Researcher: The target is a ketosteroid isomerase-like enzyme from Alphaproteobacteria: MAERDDDVILIRRWFQRLQVCIQTVDFVGSRPLFADDMLTFGTFTAFTVGREATEHEQWRHVWGHIDRFRWHLDDLRTLISGDRLTAVGMAVFESTGYTEDGRAFDRPGRATVVLGRKAVGEEWVAQHTHVSLFPGTPSRSFGTKREHPPAAL

The starting minibinder is: SAERIFRAFAELAQELKEKAKKGKMSPKQARRNMEDIISQARAYARRRIEEEGDPEAIALYRRFFRR

The predicted pose of the binder on its target:
């Protein structure tokens, strides 16, 4: 039976969809991936309750301020509960961050994601994310683009 | 089911195409994402045929991922 493979494929799909949302700074499109009451350990926030709070306090300061985000999904690891309604996905990612003066730096990290669904065969929805950067990586990235036109003078 | 899985791949591929068409993703990034999706869909179809004996898997793959 390939049903366990189907569960893992849907976990991988969850990571792929998030990757596209991050790469395109698509907060609205990311909404179905996360439970409203999710719990977040962020790369520069300690503990955040709620998808809306996580978006405001973490994601809006990151997604538009980094480049080249990509999961390494060949290395994806998963654990799936016996009832197939809870799972953990564990992945490494790469990205590019920028110092305040615009200098690029490698921004590798990893995530542990707790996923749930109400029925087998349904899409996974994150209940918890824990994201940490590799040791020595600056916690803030300022991006290469500003919302204000600084050279408009 | 296999059909649900191929539909999931196809939906992501369509979302990717739409974002690229709107200029929200560079052509290079879009190609990389698309190649990953297609590669995984092919691997899934192969496993269905070889491991599950599912003769419909290749037809499902072609229905959702035409070249």
């Amino acid at each position: 039976m390939a049903e366990r493979d189907d569960d893992v494929i849907l976990i991988r799909r969850w990571f792929q969809r998030l990757q596209v949302c991050i790469q395109t700074v698509d907060f609205v499109g990311s909404r179905p991936l996360f439970a409203d009451d999710m719990l977040t350990f962020g790369t520069f926030t300690a503990f955040t309750v709620g998808r809306e709070a996580t978006e405001h306090e973490q994601w809006r300061h990151v997604w538009g301020h980094i480049d080249r985000f990509r999961w390494h999904l060949d290395d994806l690891r998963t654990l799936i509960s016996g009832d197939r309604l809870t799972a953990v996905g564990m992945a490494v990612f790469e990205s590019t961050g920028y110092t305040e003066d615009g200098r690029a730096f490698d921004r590798p990290g990893r995530a542990t994601v707790v996923l749930g669904r109400k029925a087998v065969g349904e899409e996974w929805v994150a209940q918890h994310t824990h994201v940490s950067l590799f040791p020595g990586t600056p916690s803030r990235s300022f991006g290469t683009k500003r919302e204000h036109p600084p050279a408009a003078l | 089911s296999a059909e649900r899985i191929f539909r999931a791949f196809a939906e992501l591929a369509q979302e990717l195409k739409e974002k690229a068409k709107k200029g929200k993703m560079s052509p290079k990034q879009a190609r990389r994402n698309m190649e990953d999706i297609i590669s995984q869909a092919r691997a899934y179809a192969r496993r269905r045929i070889e491991e599950e004996g599912d003769p419909e898997a290749i037809a499902l793959y072609r229905r959702f991922f035409r070249r």

Where do they meet?

Modeller: Mostly along a helical stretch of the target, where nonpolar I9, L10 and V20 lie among charged D5, D6, R12, R13 and R17. Q19, Q23, T24 and loop residues such as D26, R70 and E123 extend the site. The binder covers it with helices 1 and 2 and their connecting loop. All structures and changes in binding here are computed, not measured.

Researcher: What does Q29→S + N33→T + Y44→N + E51→V do?

Modeller: Predicted affinity falls sharply, and no reliable pose remains. In helix 2, N33 originally hydrogen-bonds to target Q19 and Q23, while Y44 bonds to target D6 and covers I9. Shorter replacements probably cannot reach, though no single mutation can be blamed.

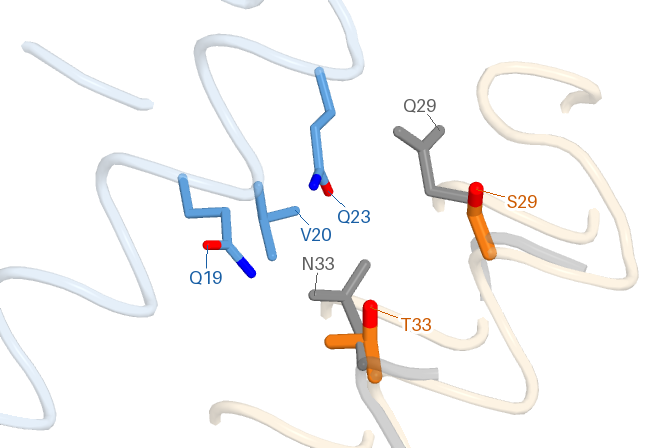
N33→T and Q29→S overlaid on the earlier pose near target Q19, V20 and Q23, with old side chains gray, new ones orange and target residues blue. These views use one predicted model apiece and draw its polar contacts as dashes; the discussion ignores those that don't recur across predictions.

Researcher: And R4→E + K17→R + Q40→D + A59→P?

Modeller: Predicted binding is essentially unchanged, so the start stays the running best. In helix 2, D40 turns a hydrogen bond with target R12 into a salt bridge and bonds to Q16. In helix 1, E4 loses the target's G121 backbone, perhaps offsetting that. Binder positions 17 and 59 make no lasting contact.

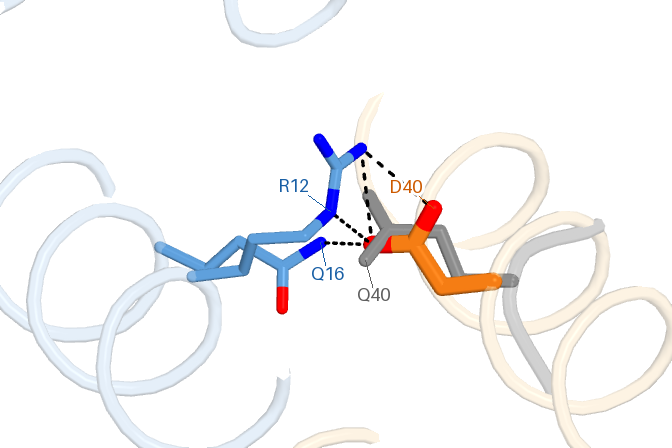
Q40→D with target R12 and Q16.

Researcher: How about K24→E + N33→D + Y44→F?

Modeller: The calculation strongly disfavors it and cannot place the binder confidently. Phenylalanine lacks the hydroxyl that bonds to target D6, and aspartate cannot donate hydrogen bonds to the target's glutamines as asparagine can. Either might matter, as might changing loop residue K24 against target T24.

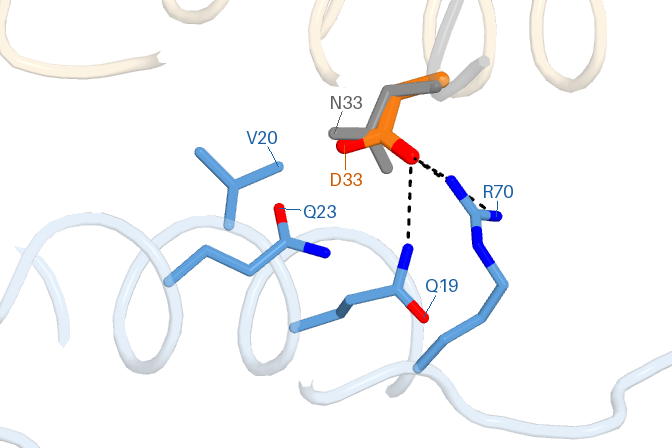
N33→D with target Q19, V20, Q23 and R70.

Researcher: What happens with A8→R + M25→D?

Modeller: The modelled interface deteriorates badly, leaving the pose uncertain. A8, in helix 1, lies against target R13, where another arginine would plausibly be repelled. Aspartate also puts a charge where the loop's methionine rests on target T24.

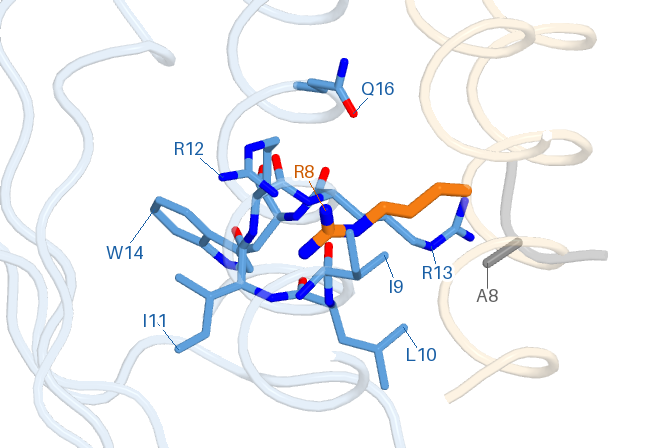
A8→R overlaid on the earlier pose around target I9, L10, R12 and R13.

Researcher: And L12→A + K19→Q + N33→S?

Modeller: By the model, it is far less likely to bind, with no dependable pose. In helix 1, alanine cannot fill L12's place against target Q16 and R17, and glutamine lacks the charge K19 pairs with target D26. Serine shortens the binder's reach toward target Q19 and Q23.

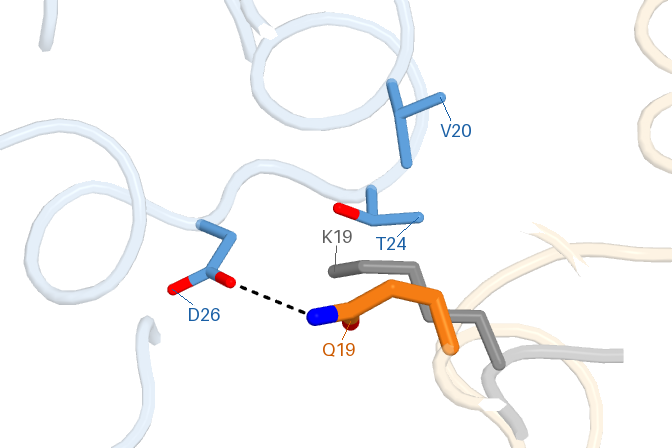
K19→Q with target V20, T24 and D26.

Researcher: What about E11→R + R32→E?

Modeller: Predicted binding is greatly reduced. Helix 1 trades its E11 salt bridge with target R13 for adjacent positive charges, the likely cost. In helix 2, E32 removes a like-charge pairing with target R70 but only grazes it.

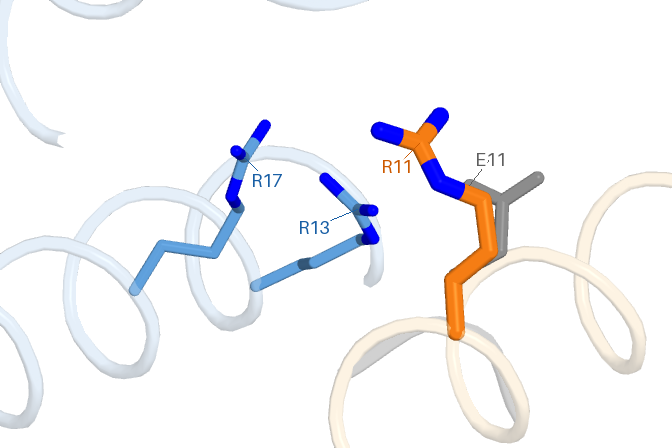
E11→R with target R13 and R17.

Researcher: How does I5→L + E15→S + K24→Y + R47→Y fare?

Modeller: Predicted affinity drops steeply, and the placement becomes unreliable. I5, in helix 1, nestles against target D6, I9 and L10, where leucine's different branching may fit poorly. Binder E15 and R47 also give up the charges that pair with target R17 and D5.

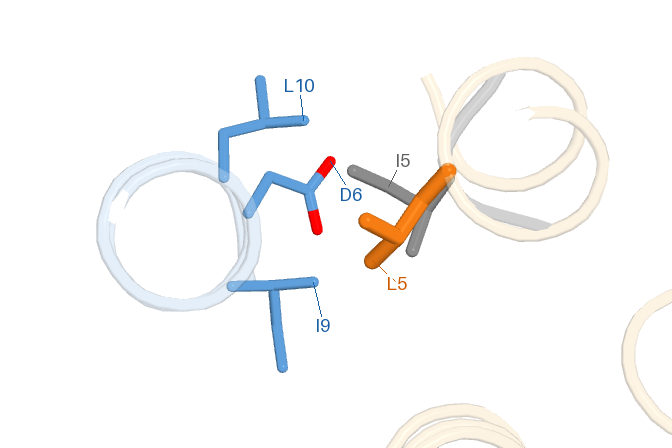
I5→L overlaid on the earlier pose beside target D6, I9 and L10.

Researcher: And Q40→D + E52→Y?

Modeller: The modelled interface improves, making this the running best. D40 again engages target R12 and Q16, and binder D36 bridges to target R70. Late in helix 2, E52 meets only target A2, whereas tyrosine spreads across M1, A2 and D5 and hydrogen-bonds to D5. Both mutations plausibly suit their neighbors, but neither is tested alone.

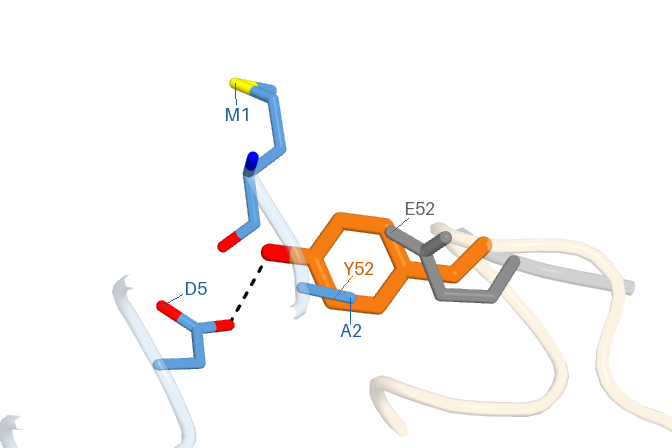
E52→Y with target M1, A2 and D5.

Researcher: From there, what does I5→K + E15→V + D36→E do?

Modeller: It is heavily disfavored by the calculation, with no trustworthy pose. Lysine brings a charge against the target's nonpolar L10, a plausible cause, although the changes at binder 15 and 36 cannot be separated from it.

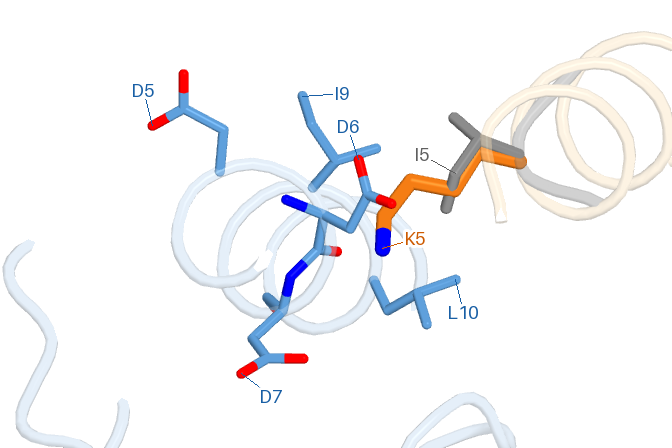
I5→K overlaid on the earlier pose near target D6, I9 and L10.

Researcher: What about F9→I + L16→F + D40→E + R48→K?

Modeller: Predicted affinity falls. The longer E40 keeps the bridge to target R12 but loses the bond to Q16, which may matter. In helix 1, the new isoleucine still meets target I9, and F16 adds target Q16 to its contact with V20. Binder K48 stays marginal, while E11 and M25 lose target R13 and T24.

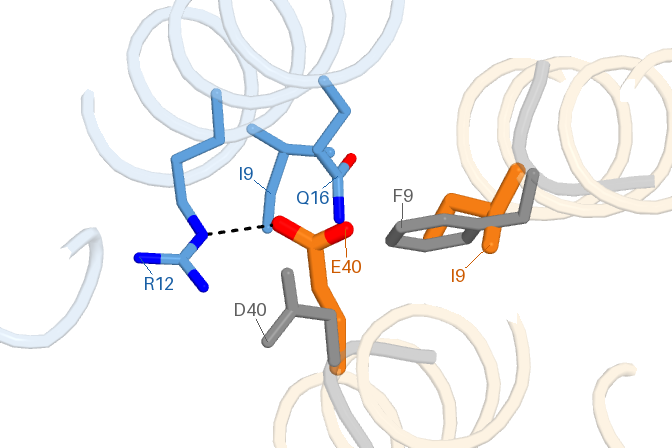
D40→E and F9→I with target I9, R12 and Q16.

Researcher: And A8→N + K19→T + R32→M?

Modeller: Predicted binding is reduced. N8 gains a hydrogen bond to target E123, and M32 touches target R70 without a like charge. But the short T19 scarcely reaches target T24 and gives up V20 and the D26 salt bridge, probably outweighing those gains.

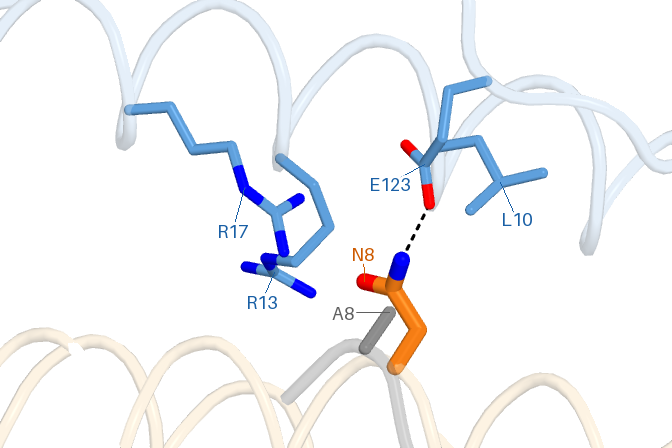
A8→N with target L10, R13, R17 and E123.

Researcher: What comes of F9→L + M25→L + D36→E?

Modeller: Predicted affinity rises, and this becomes the running best. The leucines preserve contact with target I9 and T24. In helix 2, the longer E36 keeps the bridge to target R70 and also reaches Q19, while binder N33 adds a bond to R70. That fuller polar network may explain the gain. D36→E alone now seems an unlikely cause of the earlier lost pose.

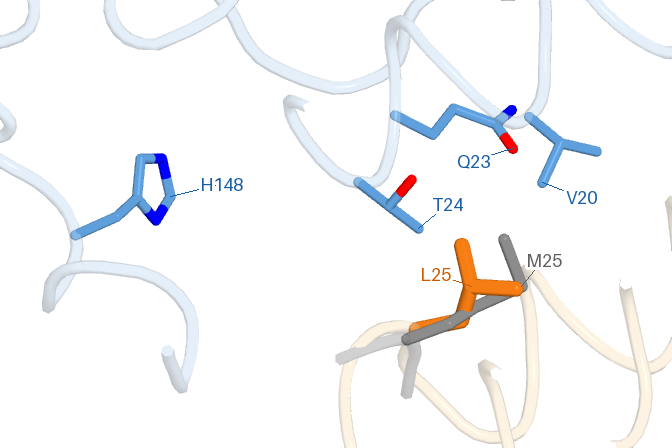
M25→L with target V20, Q23 and T24.

Researcher: And I37→D + Y44→K?

Modeller: The design is much less likely to bind, by the model, and has no settled pose. Lysine could pair with target D6 but offers no ring to cover I9. I37 only brushes target Q16, so aspartate there might instead disturb the binder's own helix 2 packing.

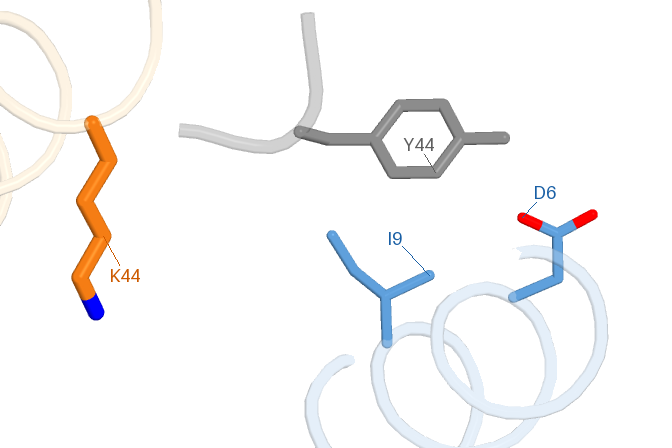
Y44→K overlaid on the earlier pose beside target D6 and I9.

Researcher: How about A8→L + L16→V + Q29→I + D54→E?

Modeller: The calculation favors it, so it takes over as the running best. L8 keeps the backbone bond to target R13 and packs against both R13 and E123, suggesting room for a larger nonpolar group. Binder L9 gains target R13 and R48 bridges to target D6, although E11 and E15 lose their salt bridges. The other mutated residues have little or no target contact, but may contribute indirectly.

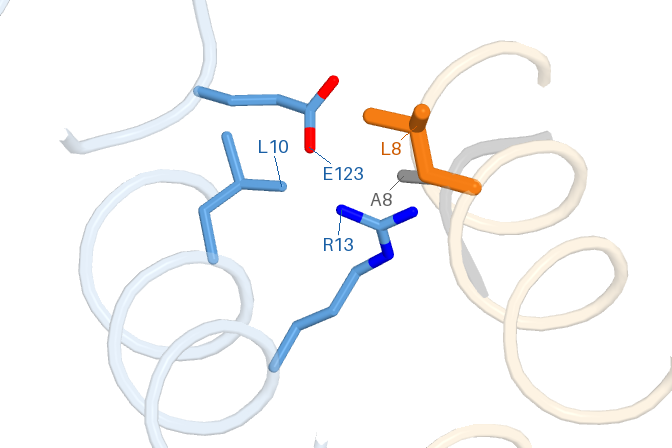
A8→L with target L10, R13 and E123.

Researcher: What does I5→V + R32→E do?

Modeller: Predicted binding holds about level, and the running best stands. Valine keeps target D6 and I9 but loses L10. E32 again forms no bridge to target R70. Its tolerance here points toward E11→R as the earlier liability, though the background differs.

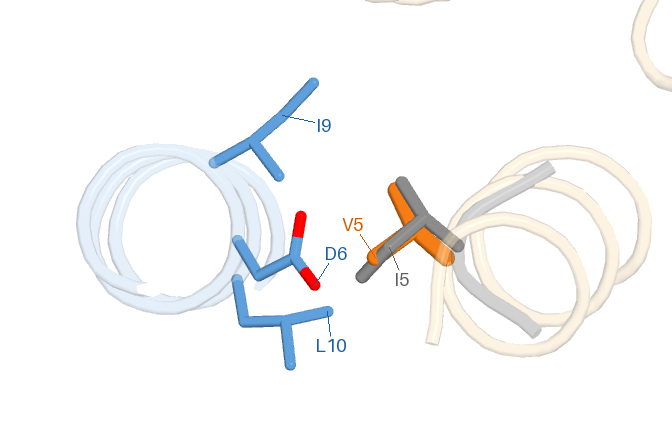
I5→V with target D6, I9 and L10.

Researcher: And R4→M + I5→V + L12→V + K19→E?

Modeller: The modelled interface deteriorates. E19 retains only packing on target T24 and now carries the same charge as D26, a likely cost. M4 loses target G121 and V5 loses L10, while V12 still meets target Q16 and R17 and adds R13.

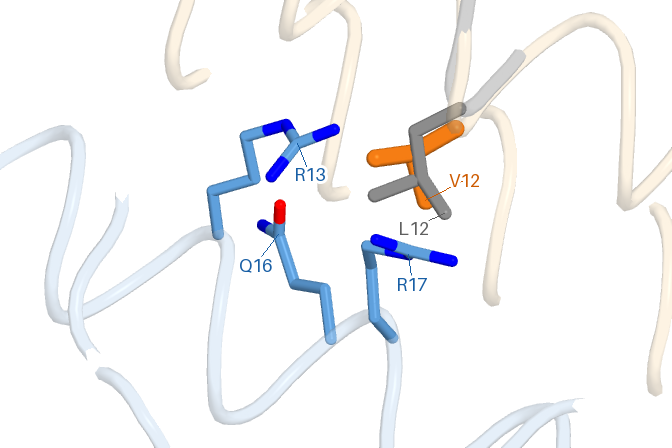
L12→V with target R13, Q16 and R17.

Researcher: What about I5→V + K24→V + L25→M?

Modeller: Predicted affinity hardly moves, and nothing is carried forward. V5 again lets go of target L10, which binder L8 now touches. Both loop residues still rest on target T24, with M25 exchanging Q23 for V20, so modest nonpolar substitutions seem tolerated there.

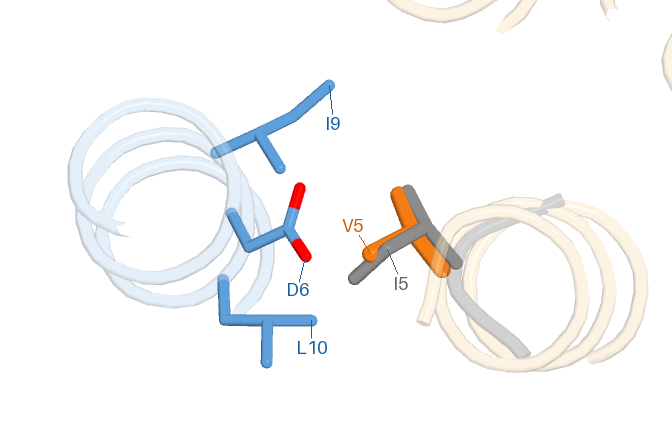
I5→V beside target D6, I9 and L10.

Researcher: And S1→Y + L25→Y + S26→T + R48→E?

Modeller: Predicted binding is severely reduced, with no convincing pose. E48 would face target D6 with a like charge where arginine forms a bridge, and tyrosine may crowd the loop against target Q23 and T24. Binder positions 1 and 26 have little or no prior contact.

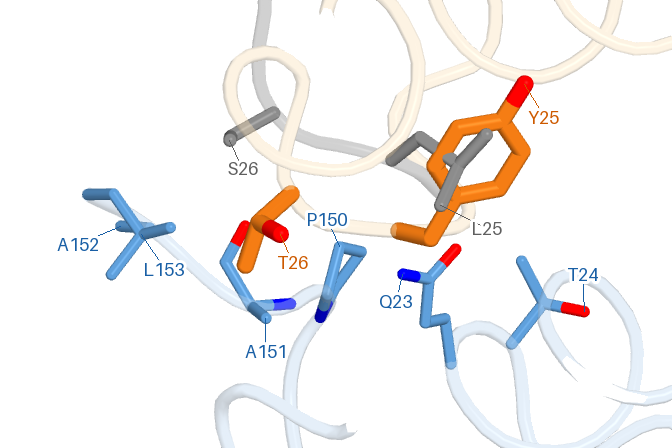
L25→Y and S26→T overlaid on the earlier pose near target Q23, T24 and P150 to L153.

Researcher: How does R4→E + L8→I + I29→V + E36→D fare?

Modeller: It is disfavored by the calculation. The shorter D36 loses target Q19 and R70, and binder N33 also releases R70, supporting a role for that network. E4 loses target G121. I8 gains target L10 but gives up the backbone bond to R13, while V29 stays peripheral.

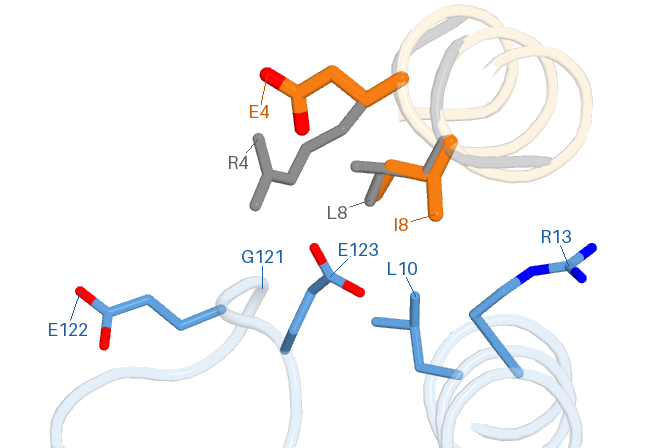
L8→I and R4→E with target L10, R13, G121 and E123.

Researcher: Which design comes out best overall?

Modeller: The one carrying Q40→D + E52→Y, then F9→L + M25→L + D36→E, then A8→L + L16→V + Q29→I + D54→E. Its predicted binding is far better than the start's, with a confident modelled interface.

Its sequence is: SAERIFRLLAELAQEVKEKAKKGKLSPKIARRNMEEIISDARAYARRRIEEYGEPEAIALYRRFFRR

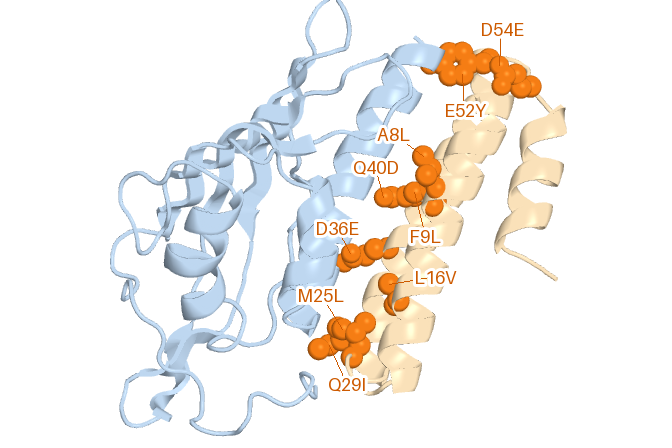
The whole final complex, with the target pale blue, the binder pale orange and side chains that differ from the start as orange spheres.

Researcher: So what does this target want from a binder?

Modeller: The predictions favor nonpolar packing edged by matched charges, though mutations always come in groups, so individual preferences are inferences. In helix 1, they favor isoleucine or valine at 5 and leucines at 8, 9 and 12, covering the target from D6 to R17. Binder K19 supplies both length and positive charge for target V20, T24 and D26, and loop position 25 suits leucine or methionine.

In helix 2, they favor N33 and E36 for target Q19, Q23 and R70, and the short acid D40 for target R12 and Q16. Tyrosines at 44 and 52 combine packing with hydrogen bonds to target D6 and D5, while binder R47 and R48 complement those acids.

The calculations argue against arginine facing target R13, acids facing target D6 or D26, and charges at binder 5 or 25. Every variant replacing binder N33, Y44 or K19 has reduced predicted binding, so those are worth preserving.